# Recognition of a helical surface of ChaB by an antibody Fv

A tryptophan near the end of a helix is the most distinctive residue of this site on ChaB, a bacterial protein described as a cation transport regulator. Around it, two helices present aromatic rings, small alanines and polar amides. An antibody Fv directed at this surface was altered in steps, each compared with the best design so far, called the parent. All structures and binding outcomes here were computed, and none was measured in an assay.

Target sequence: MSYQSNRELPESVRDRLSETAQHFYRVAFNSAIQWYGEETKAHQIAWSAVRNQAVSLNSAIVEVL

Starting Fv: VH: QVQLVQSGAEVKKPGASVKVSCKASGYNISRDFTTWVRQAPGQGLEWMGWINKFLNMDNYAQRLQGRVTMTTDTSTSTAYMELRSLRSDDTAVYYCARSPFSSFLSGTLSLDPWGQGTLVTVSS VL: DIQMTQSPSSLSASVGDRVTITCRASQSISNYLNWYQQKPGKAPKLLISAASSLASGVPSRFSGSGSGTDFTLTISSLQPDDFATYYCQQTYRPPFTFGQGTKLEIK

Folding the sequences together gives this model.
């Protein structure tokens, strides 16, 4: 399963992330799901990618995990 | 600037293990991907696997699954590749290479730079 | 696994020649293809990413094109420094396989 647009992301993701962060989430998720085939792992990797990028961008991203 | 320096050549017997190190400078090794590629004498390049510690991601080539472990030590800025149960056809130059996290997001996954290579010879 | 096949396996050319090397994927890989140059005894060096994007510091005589399954690397006017082995690599899905290489020799 993959997400073709930010609108397709779970509401819990869309509600907590900016549009730019949602894009990064989606790219990381789609790669991870293709490679691991495990949704839980793919979500974990996607959140980690957003955090990794947020540190680099110095952006205010609210994340509760 | 960005540089990868690998440990020296090794000679091993079949059945032993080898652990090759790759020291990174100029970037945070744990936030980027470290890829391992090997090249048998006179042969082409073989992708072995990669790791990103921050993302908790690793993938290994299927033919090496079970024999290879890739790790990253953030405190020493060093990546390691351990290959166990060595066979003569594991004789090769082993390279580490960096893929920036941004290249993962764009999908390019470019390998730049590369370490200088580590010759591992497996002979009886 | 995605197989990458390069053509030719080797070729001889003269300084100033236009050289074209091809790479074919066993399935569509969009534009997820990189090119590397390797000289004897040295590590590979990135030339091109995403099929056509020239890496920093790479001379403009190098160019790449293609998408899907068929890709080319072109050297518009061969220089002495260009005699090397060239590899393509797909980055579409792991294992991120390389082509078998193309050795470019001086004629």
């Amino acid at each position: 399963m993959s997400y073709q647009s930010n609108r397709e992301l779970p509401e819990s993701v869309r509600d907590r992330l900016s549009e730019t962060a949602q894009h990064f989430y989606r790219v990381a998720f789609n790669s991870a799901i293709q490679w691991y085939g495990e949704e839980t792992k793919a979500h974990q990797i996607a959140w980690s990618a957003v955090r990794n990028q947020a540190v680099s961008l110095n952006s205010a991203i609210v994340e509760v995990l | 600037q960005v540089q990868l320096v690998q440990s020296g050549a090794e000679v091993k017997k079949p059945g032993a293990s080898v652990k090759v190190s790759c020291k990174a400078s100029g970037y945070n090794i744990s936030r980027d991907f470290t890829t391992w590629v090997r090249q048998a004498p006179g042969q082409g390049l073989e992708w072995m696997g990669w790791i990103n510690k921050f993302l908790n991601m690793d993938n290994y080539a299927q033919r090496l699954q079970g024999r290879v472990t890739m790790t990253t030590d953030t405190s020493t800025s060093t990546a390691y590749m351990e290959l166990r149960s060595l066979r003569s056809d594991d004789t090769a130059v082993y390279y580490c290479a960096r893929s920036p996290f941004s290249s993962f997001l764009s999908g390019t996954l470019s390998l730049d730079p590369w370490g200088q290579g580590t010759l591992v010879t497996v002979s009886s | 696994d995605i197989q990458m096949t390069q053509s030719p396996s080797s070729l001889s050319a003269s300084v100033g020649d236009r050289v074209t090397i091809t790479c074919r994927a066993s399935q569509s890989i969009s534009n997820y293809l990189n090119w590397y140059q390797q000289k004897p005894g040295k590590a590979p060096k990135l030339l091109i990413s995403a099929a056509s994007s020239l890496a920093s510091g790479v001379p403009s005589r190098f160019s790449g094109s293609g998408s899907g399954t068929d890709f080319t690397l072109t050297i518009s006017s061969l220089q002495p420094d260009d005699f090397a082995t060239y590899y393509c690599q797909q980055t579409y899905r792991p294992p991120f396989t390389f082509g078998q290489g193309t050795k470019l020799e001086i004629k």

Numbering runs sequentially along each chain rather than by an antibody convention. Binder residues are marked heavy-chain or light-chain, and unmarked residues belong to the target. In the starting model, both antibody chains gathered around Trp35, while the three heavy-chain complementarity-determining regions (CDRs) converged on Asn52.

## 1. Heavy-chain Arg31Tyr

Heavy-chain Arg31, in CDR-H1, hydrogen-bonded to Asn52, including its backbone, and lay against Val55. Binding-wise, the Arg31Tyr variant was predicted to be impaired. It could not be placed reliably on the target, so its contacts were unknown. A rigid ring probably could not reproduce the reach and hydrogen bonding of the flexible arginine.

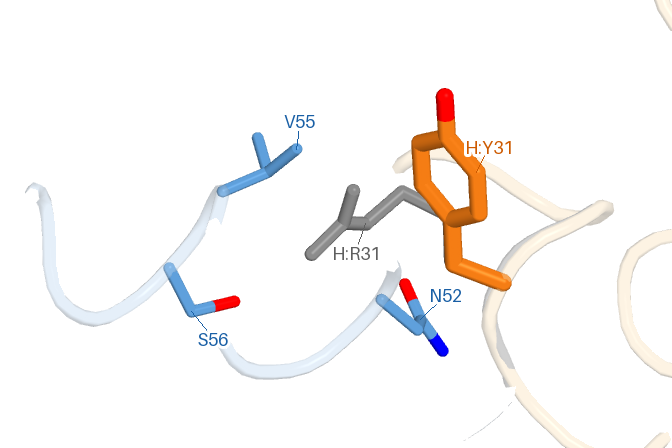
Heavy-chain Arg31Tyr laid onto the parent's pose beside Asn52, Val55 and Ser56, with the old side chain gray, the new one orange and target residues blue. The close-ups each come from a single predicted structure, whose polar contacts are dashed; the description keeps to bonds found in a majority of the models.

## 2. Heavy-chain Met57Ala/light-chain Ser30Asn

Heavy-chain Met57, in CDR-H2, touched Trp35 and Ile45, whereas light-chain Ser30, in CDR-L1, had no steady contact. In this binder, Met57Ala/Ser30Asn boosted predicted binding, and the variant became the parent.

The alanine touched only Ile45, and the asparagine stayed clear of the target. Light-chain Tyr92 now met Gln34 and hydrogen-bonded to it, while heavy-chain Asn59 lost its bond to Tyr36. A smaller side chain may have let the Fv settle differently, but neither change was tested alone.

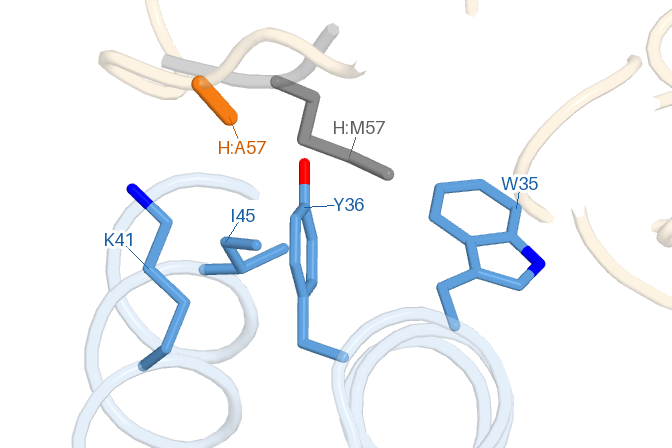
Heavy-chain Met57Ala with Trp35, Tyr36, Lys41 and Ile45.

## 3. Heavy-chain Phe54Ala

The ring of heavy-chain Phe54, in CDR-H2, rested against Arg51 and Asn52. It seemed that Phe54Ala left predicted affinity lower. The alanine only grazed Ser48 and Asn52. Even polar side chains offer surfaces for a ring to cover, and a methyl group was presumably too short to do so.

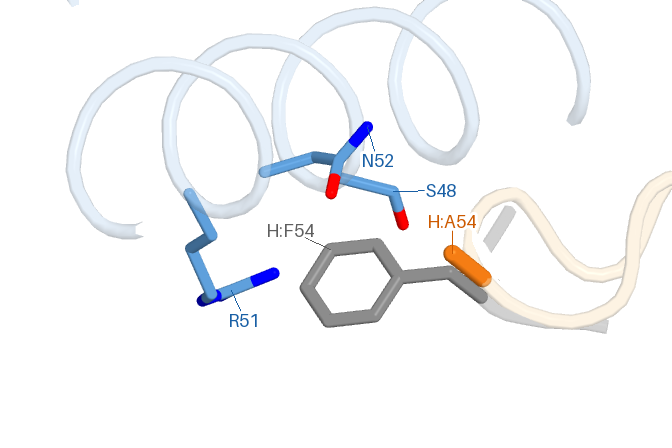
Heavy-chain Phe54Ala with Ser48, Arg51 and Asn52.

## 4. Heavy-chain Ala57Trp

Heavy-chain Ala57 sat against Ile45. The predicted effect of Ala57Trp on affinity was severely detrimental, and no dependable pose emerged. The position had accommodated both alanine and flexible methionine, so a broad, rigid indole probably exceeded the room between CDR-H2 and the target.

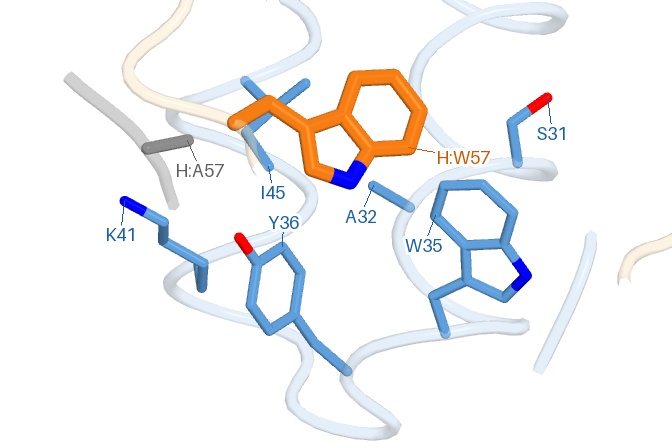
Heavy-chain Ala57Trp with Ser31, Ala32, Trp35, Tyr36, Lys41 and Ile45.

## 5. Light-chain Tyr92Ser

Light-chain Tyr92, in CDR-L3, lay along Gln34 and hydrogen-bonded to it. With Tyr92Ser, the Fv was predicted to bind about as tightly as the parent, which was retained. The serine bonded to Gln34 through its backbone, and neighboring light-chain Arg93 came into contact with the same glutamine. These replacements may have offset the loss of the ring.

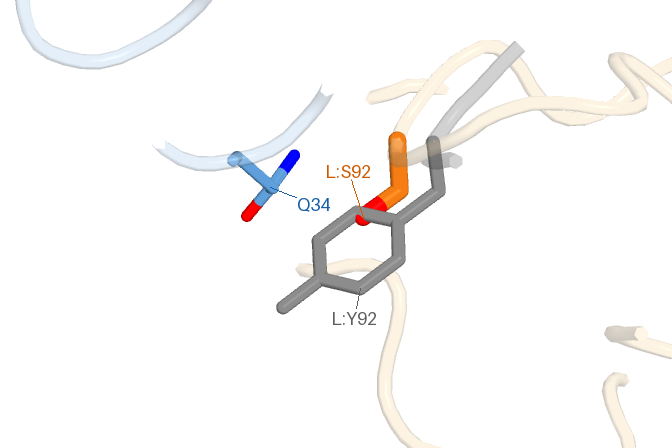
Light-chain Tyr92Ser with Gln34.

## 6. Heavy-chain Phe104Ser

Heavy-chain Phe104, in CDR-H3, nestled against Ala28, Ser31 and Trp35. On this prediction, Phe104Ser would make binding much weaker. The model gave no trustworthy placement for the variant. Small residues on a helix leave a hollow beside a large one such as tryptophan, and serine most likely left that hollow unfilled.

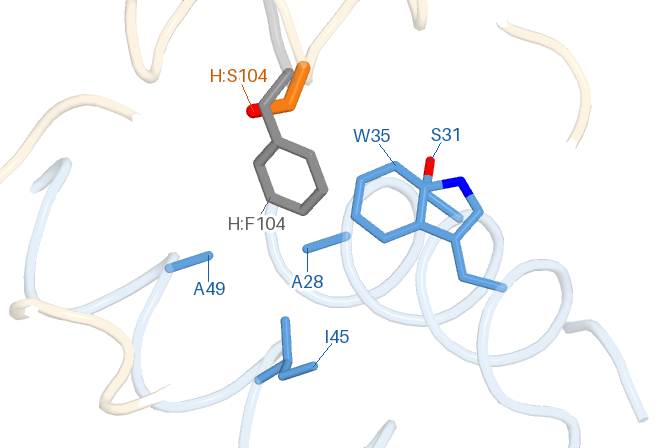
Heavy-chain Phe104Ser laid onto the parent's pose, with Ala28, Ser31, Trp35, Ile45 and Ala49.

## 7. Heavy-chain Asp58Glu/Leu105Tyr

Heavy-chain Asp58, in CDR-H2, bonded to Tyr36 through its backbone, and heavy-chain Leu105, in CDR-H3, touched Gln53. In predicted binding, the Asp58Glu/Leu105Tyr variant was impaired.

The glutamate kept the backbone bond. The tyrosine reached Phe24, Val27 and Gln53 and hydrogen-bonded to the backbone of Ala49. These broader contacts did not explain the decline, which could not be assigned to either change.

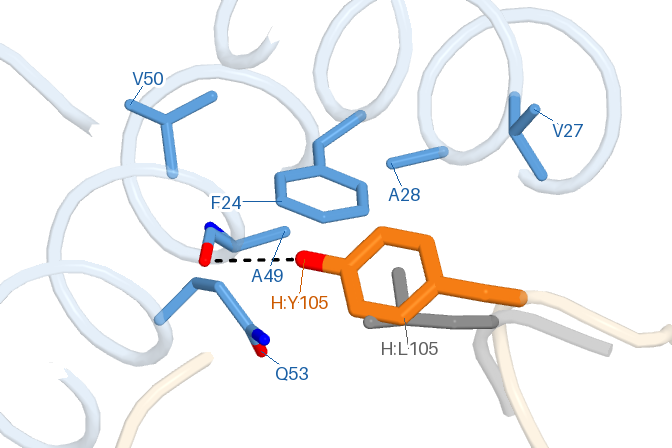
Heavy-chain Leu105Tyr with Phe24, Val27, Ala28, Ala49, Val50 and Gln53.

## 8. Heavy-chain Arg31Met

In the parent, heavy-chain Arg31 touched Asn52 and Val55, bonding to Asn52 through both backbone and side chain. Arg31Met reduced the computed binding. Methionine preserved the packing and the backbone bond, but lost the side-chain bond. Together with the tyrosine result, this suggested that the polar tip of arginine was useful in this pose.

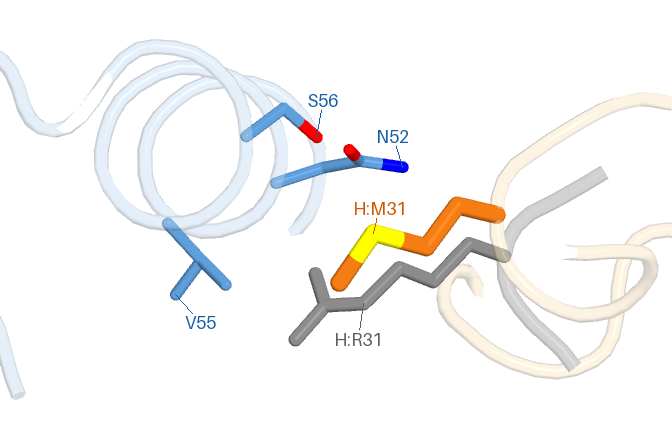
Heavy-chain Arg31Met with Asn52, Val55 and Ser56.

## 9. Heavy-chain Phe54Gln/light-chain Tyr92Asn

Heavy-chain Phe54 covered Arg51 and Asn52, while light-chain Tyr92 leaned on Gln34 and bonded to it. Phe54Gln/Tyr92Asn appeared to leave predicted affinity lower.

The new glutamine touched and bonded to Asn52 but missed Arg51, and heavy-chain Arg31 lost its hold on Asn52. The new asparagine kept a bond to Gln34 without the packing. The earlier single changes made heavy-chain position 54 the likelier cause, although this pair could not establish that.

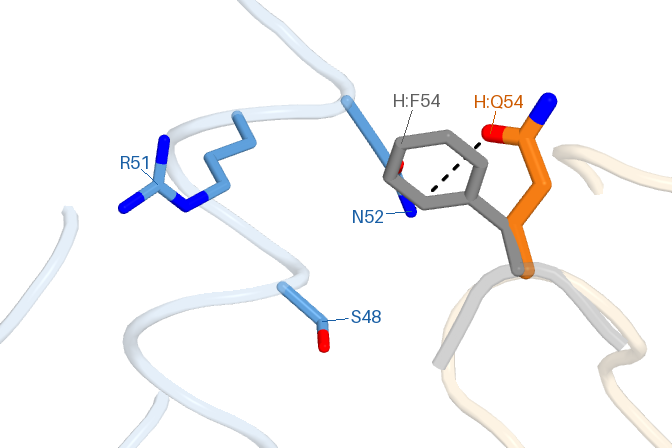
Heavy-chain Phe54Gln with Ser48, Arg51 and Asn52.

## 10. Heavy-chain Phe104Tyr

Heavy-chain Phe104 occupied the hollow formed by Ala28, Ser31 and Trp35. The expected effect of Phe104Tyr on affinity was detrimental. Tyrosine kept those contacts and added hydrogen bonds to Ser31 and the backbone of Ala28. Burying a hydroxyl requires stripping away its water, and the new bonds may not have repaid that cost. Both substitutions here pointed to a preference for a large, nonpolar side chain.

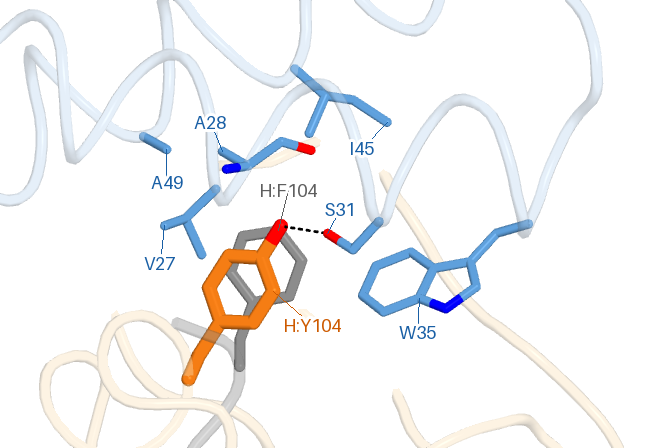
Heavy-chain Phe104Tyr with Val27, Ala28, Ser31, Trp35, Ile45 and Ala49.

## 11. Heavy-chain Leu55Met

Heavy-chain Leu55, in CDR-H2, lay across Ile45, Ser48 and Ala49, with a backbone bond to Gln44. The Leu55Met variant was predicted to be about as tight a binder as the parent and was not carried forward.

Methionine retained Ser48 and Ala49. The Ile45 and Gln44 contacts disappeared, as did a bond from the backbone of heavy-chain Asn56 to Lys41. A hydrophobic side chain of similar size apparently sufficed on this stretch of helix.

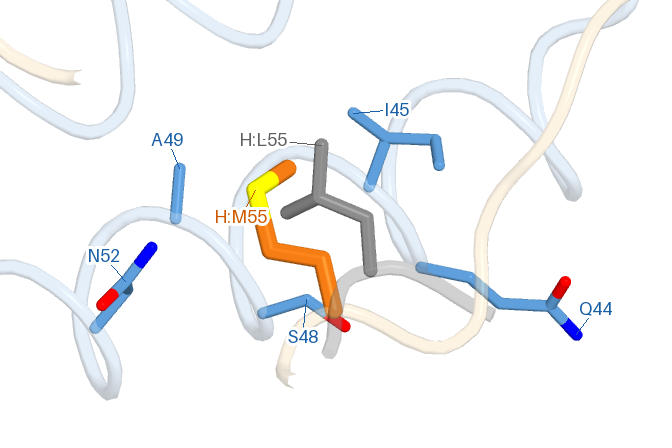
Heavy-chain Leu55Met with Gln44, Ile45, Ser48, Ala49 and Asn52.

## 12. Heavy-chain Phe101Arg

Heavy-chain Phe101, in CDR-H3, pressed against Ala49 and Asn52. According to the prediction, Phe101Arg would make binding far weaker. No credible pose was found. The change probably forced a charge against an uncharged patch, with no acidic partner to compensate for its burial.

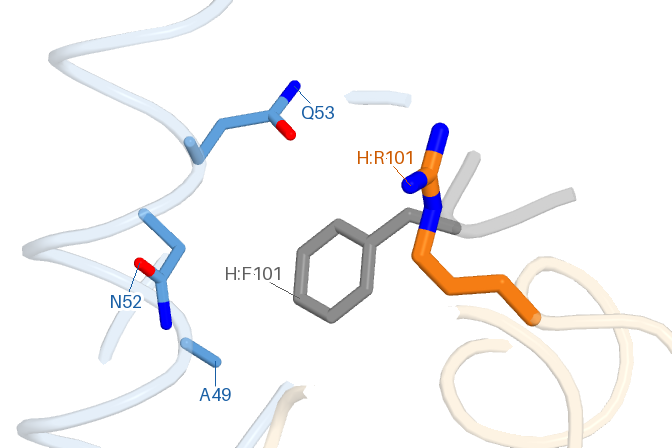
Heavy-chain Phe101Arg with Ala49, Asn52 and Gln53.

## 13. Heavy-chain Pro100Leu/light-chain Pro94Leu

Heavy-chain Pro100, in CDR-H3, made no lasting contact, whereas light-chain Pro94, in CDR-L3, touched Trp35. Binding of the Pro100Leu/Pro94Leu variant was predicted to be impaired.

Heavy-chain Leu100 remained out of contact. Light-chain Leu94 met Trp35 and Tyr36 and formed a backbone-to-backbone hydrogen bond with Trp35. Heavy-chain Phe101 reached Phe24, and the backbones of heavy-chain Phe54 and Phe104 bonded to Asn52 and Ser31, respectively. Heavy-chain Arg31, however, let go of Asn52. With both changes present, the source of the decline was unclear.

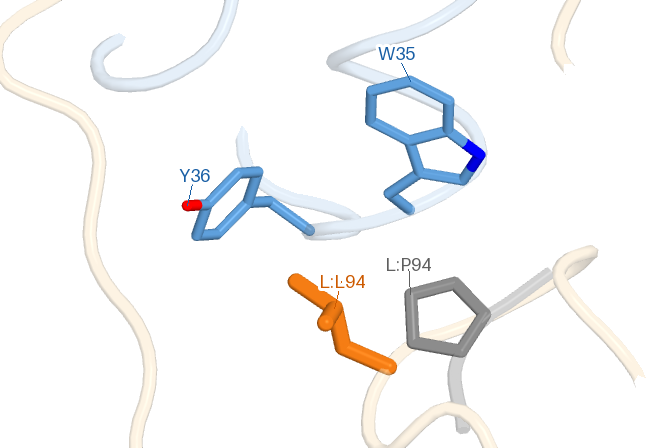
Light-chain Pro94Leu, from the paired variant, with Trp35 and Tyr36.

## 14. Light-chain Pro94Leu

The only target partner of light-chain Pro94 was Trp35. On its own, Pro94Leu boosted predicted binding, and the variant became the parent.

Leucine again touched Trp35 and Tyr36 and made the backbone bond with Trp35. Unlike proline, it has an amide hydrogen to donate, which probably helped alongside its longer reach. The pose shifted: heavy-chain Phe54 gained Ala49 and a backbone bond to Asn52, heavy-chain Phe101 gained Phe24, and heavy-chain Arg31 released Asn52.

That release was therefore tolerable in the new pose. The comparison implicated heavy-chain Pro100Leu in the previous decline, perhaps because the proline helped to shape CDR-H3.

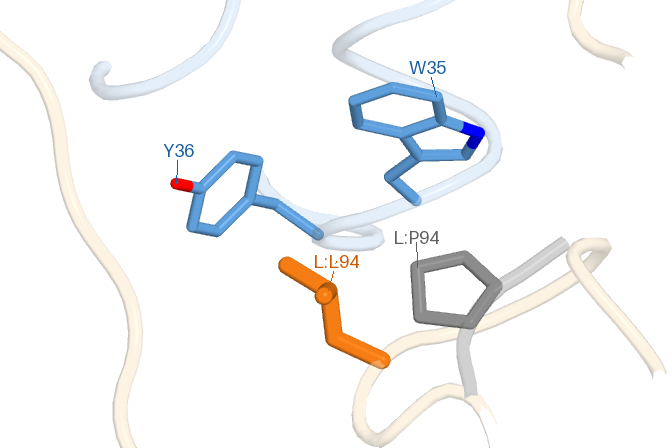
Light-chain Pro94Leu with Trp35 and Tyr36.

## 15. Heavy-chain Ser30Gly

Heavy-chain Ser30, in CDR-H1, had no regular partner on the target. Ser30Gly seemed to leave predicted affinity lower.

Glycine made no steady contact either. Heavy-chain Phe54 lost Ala49, and light-chain Tyr32 lost a bond to Gln34. Meanwhile heavy-chain Leu55 gained Ser48, heavy-chain Phe101 gained Ala49, and the backbone of heavy-chain Asp58 bonded to Tyr36. This mixed exchange offered no clear explanation, though glycine may have loosened the loop.

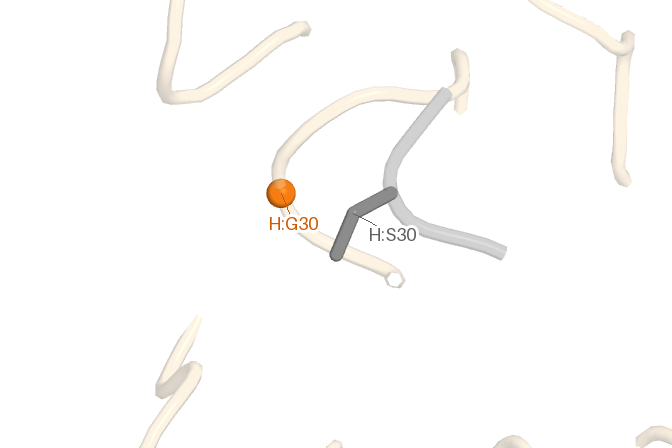
Heavy-chain Ser30Gly, with no target residue near enough to be drawn.

## 16. Heavy-chain Lys53Leu

Heavy-chain Lys53, in CDR-H2, did not consistently touch the target. The computed effect of Lys53Leu on affinity was detrimental. Leucine merely brushed Asn52, and the backbone of heavy-chain Asp58 gained a bond to Tyr36. The contacts did not account for the result, but a hydrophobic side chain with little to bury may have suited the position less well than lysine.

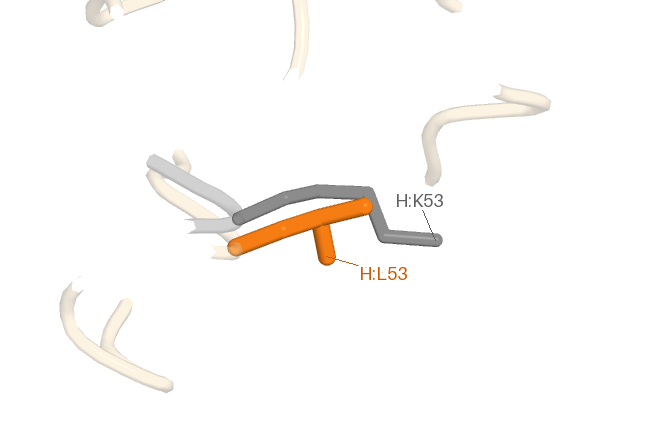
Heavy-chain Lys53Leu, with no target residue within drawing range.

## 17. Heavy-chain Thr108Asn

Heavy-chain Thr108, in CDR-H3, had no persistent target contact. With Thr108Asn, the Fv was predicted to be a tighter binder than the parent, and the change was kept.

The asparagine also stayed off the target. However, the backbone of adjacent heavy-chain Gly107 gained a hydrogen bond to Trp35, while heavy-chain Leu105 lost contact with Ala28. The benefit was probably indirect, since asparagine permits backbone conformations that branched threonine disfavors.

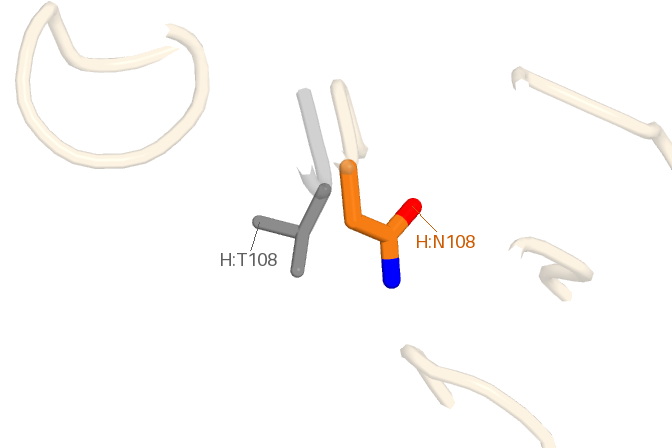
Heavy-chain Thr108Asn, with no target residue close enough to appear.

## What the target favored

The best design combined heavy-chain Met57Ala/Thr108Asn with light-chain Ser30Asn/Pro94Leu. It was predicted to bind far better than the starting Fv, with moderate confidence in the modelled interface.

Final Fv: VH: QVQLVQSGAEVKKPGASVKVSCKASGYNISRDFTTWVRQAPGQGLEWMGWINKFLNADNYAQRLQGRVTMTTDTSTSTAYMELRSLRSDDTAVYYCARSPFSSFLSGNLSLDPWGQGTLVTVSS VL: DIQMTQSPSSLSASVGDRVTITCRASQSINNYLNWYQQKPGKAPKLLISAASSLASGVPSRFSGSGSGTDFTLTISSLQPDDFATYYCQQTYRLPFTFGQGTKLEIK

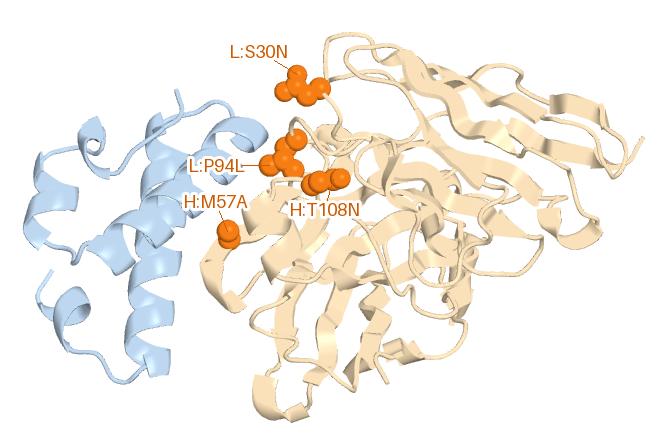
The final complex, with the target pale blue, the binder pale orange and side chains that differ from the start as orange spheres.

The predictions favored enclosing Trp35 with hydrophobic side chains, chiefly heavy-chain Phe33, Trp50, Phe104 and Leu109 and light-chain Leu94 and Phe96. Backbone hydrogen bonds from heavy-chain Gly107 and light-chain Leu94 complemented this packing. Phenylalanine suited heavy-chain position 104, over Ala28 and Ser31, better than either serine or tyrosine. At Gln34, light-chain Tyr32, Tyr92 and Arg93 supplied hydrogen bonds, and position 92 had tolerated serine.

Across the helices, the predictions favored rings at heavy-chain positions 54 and 101, which finally lay against the Ala49, Asn52 and Gln53 patch and against Phe24, respectively. Heavy-chain Leu105 covered Phe24 and Val27. Leucine or methionine served at heavy-chain position 55, and alanine fitted beside Ile45 at position 57. Arginine was preferred at heavy-chain position 31 in the earlier poses and ended up bonded to Gln53.

The predictions disfavored great bulk at heavy-chain position 57, a positive charge at 101, a hydroxyl at 104 and truncation at 54. They also discouraged treating heavy-chain Ser30, Lys53 and Pro100 as freely replaceable merely because they lay off the target. Overall, they favored nonpolar packing around Trp35, supported by backbone hydrogen bonds, over simply adding polar contacts.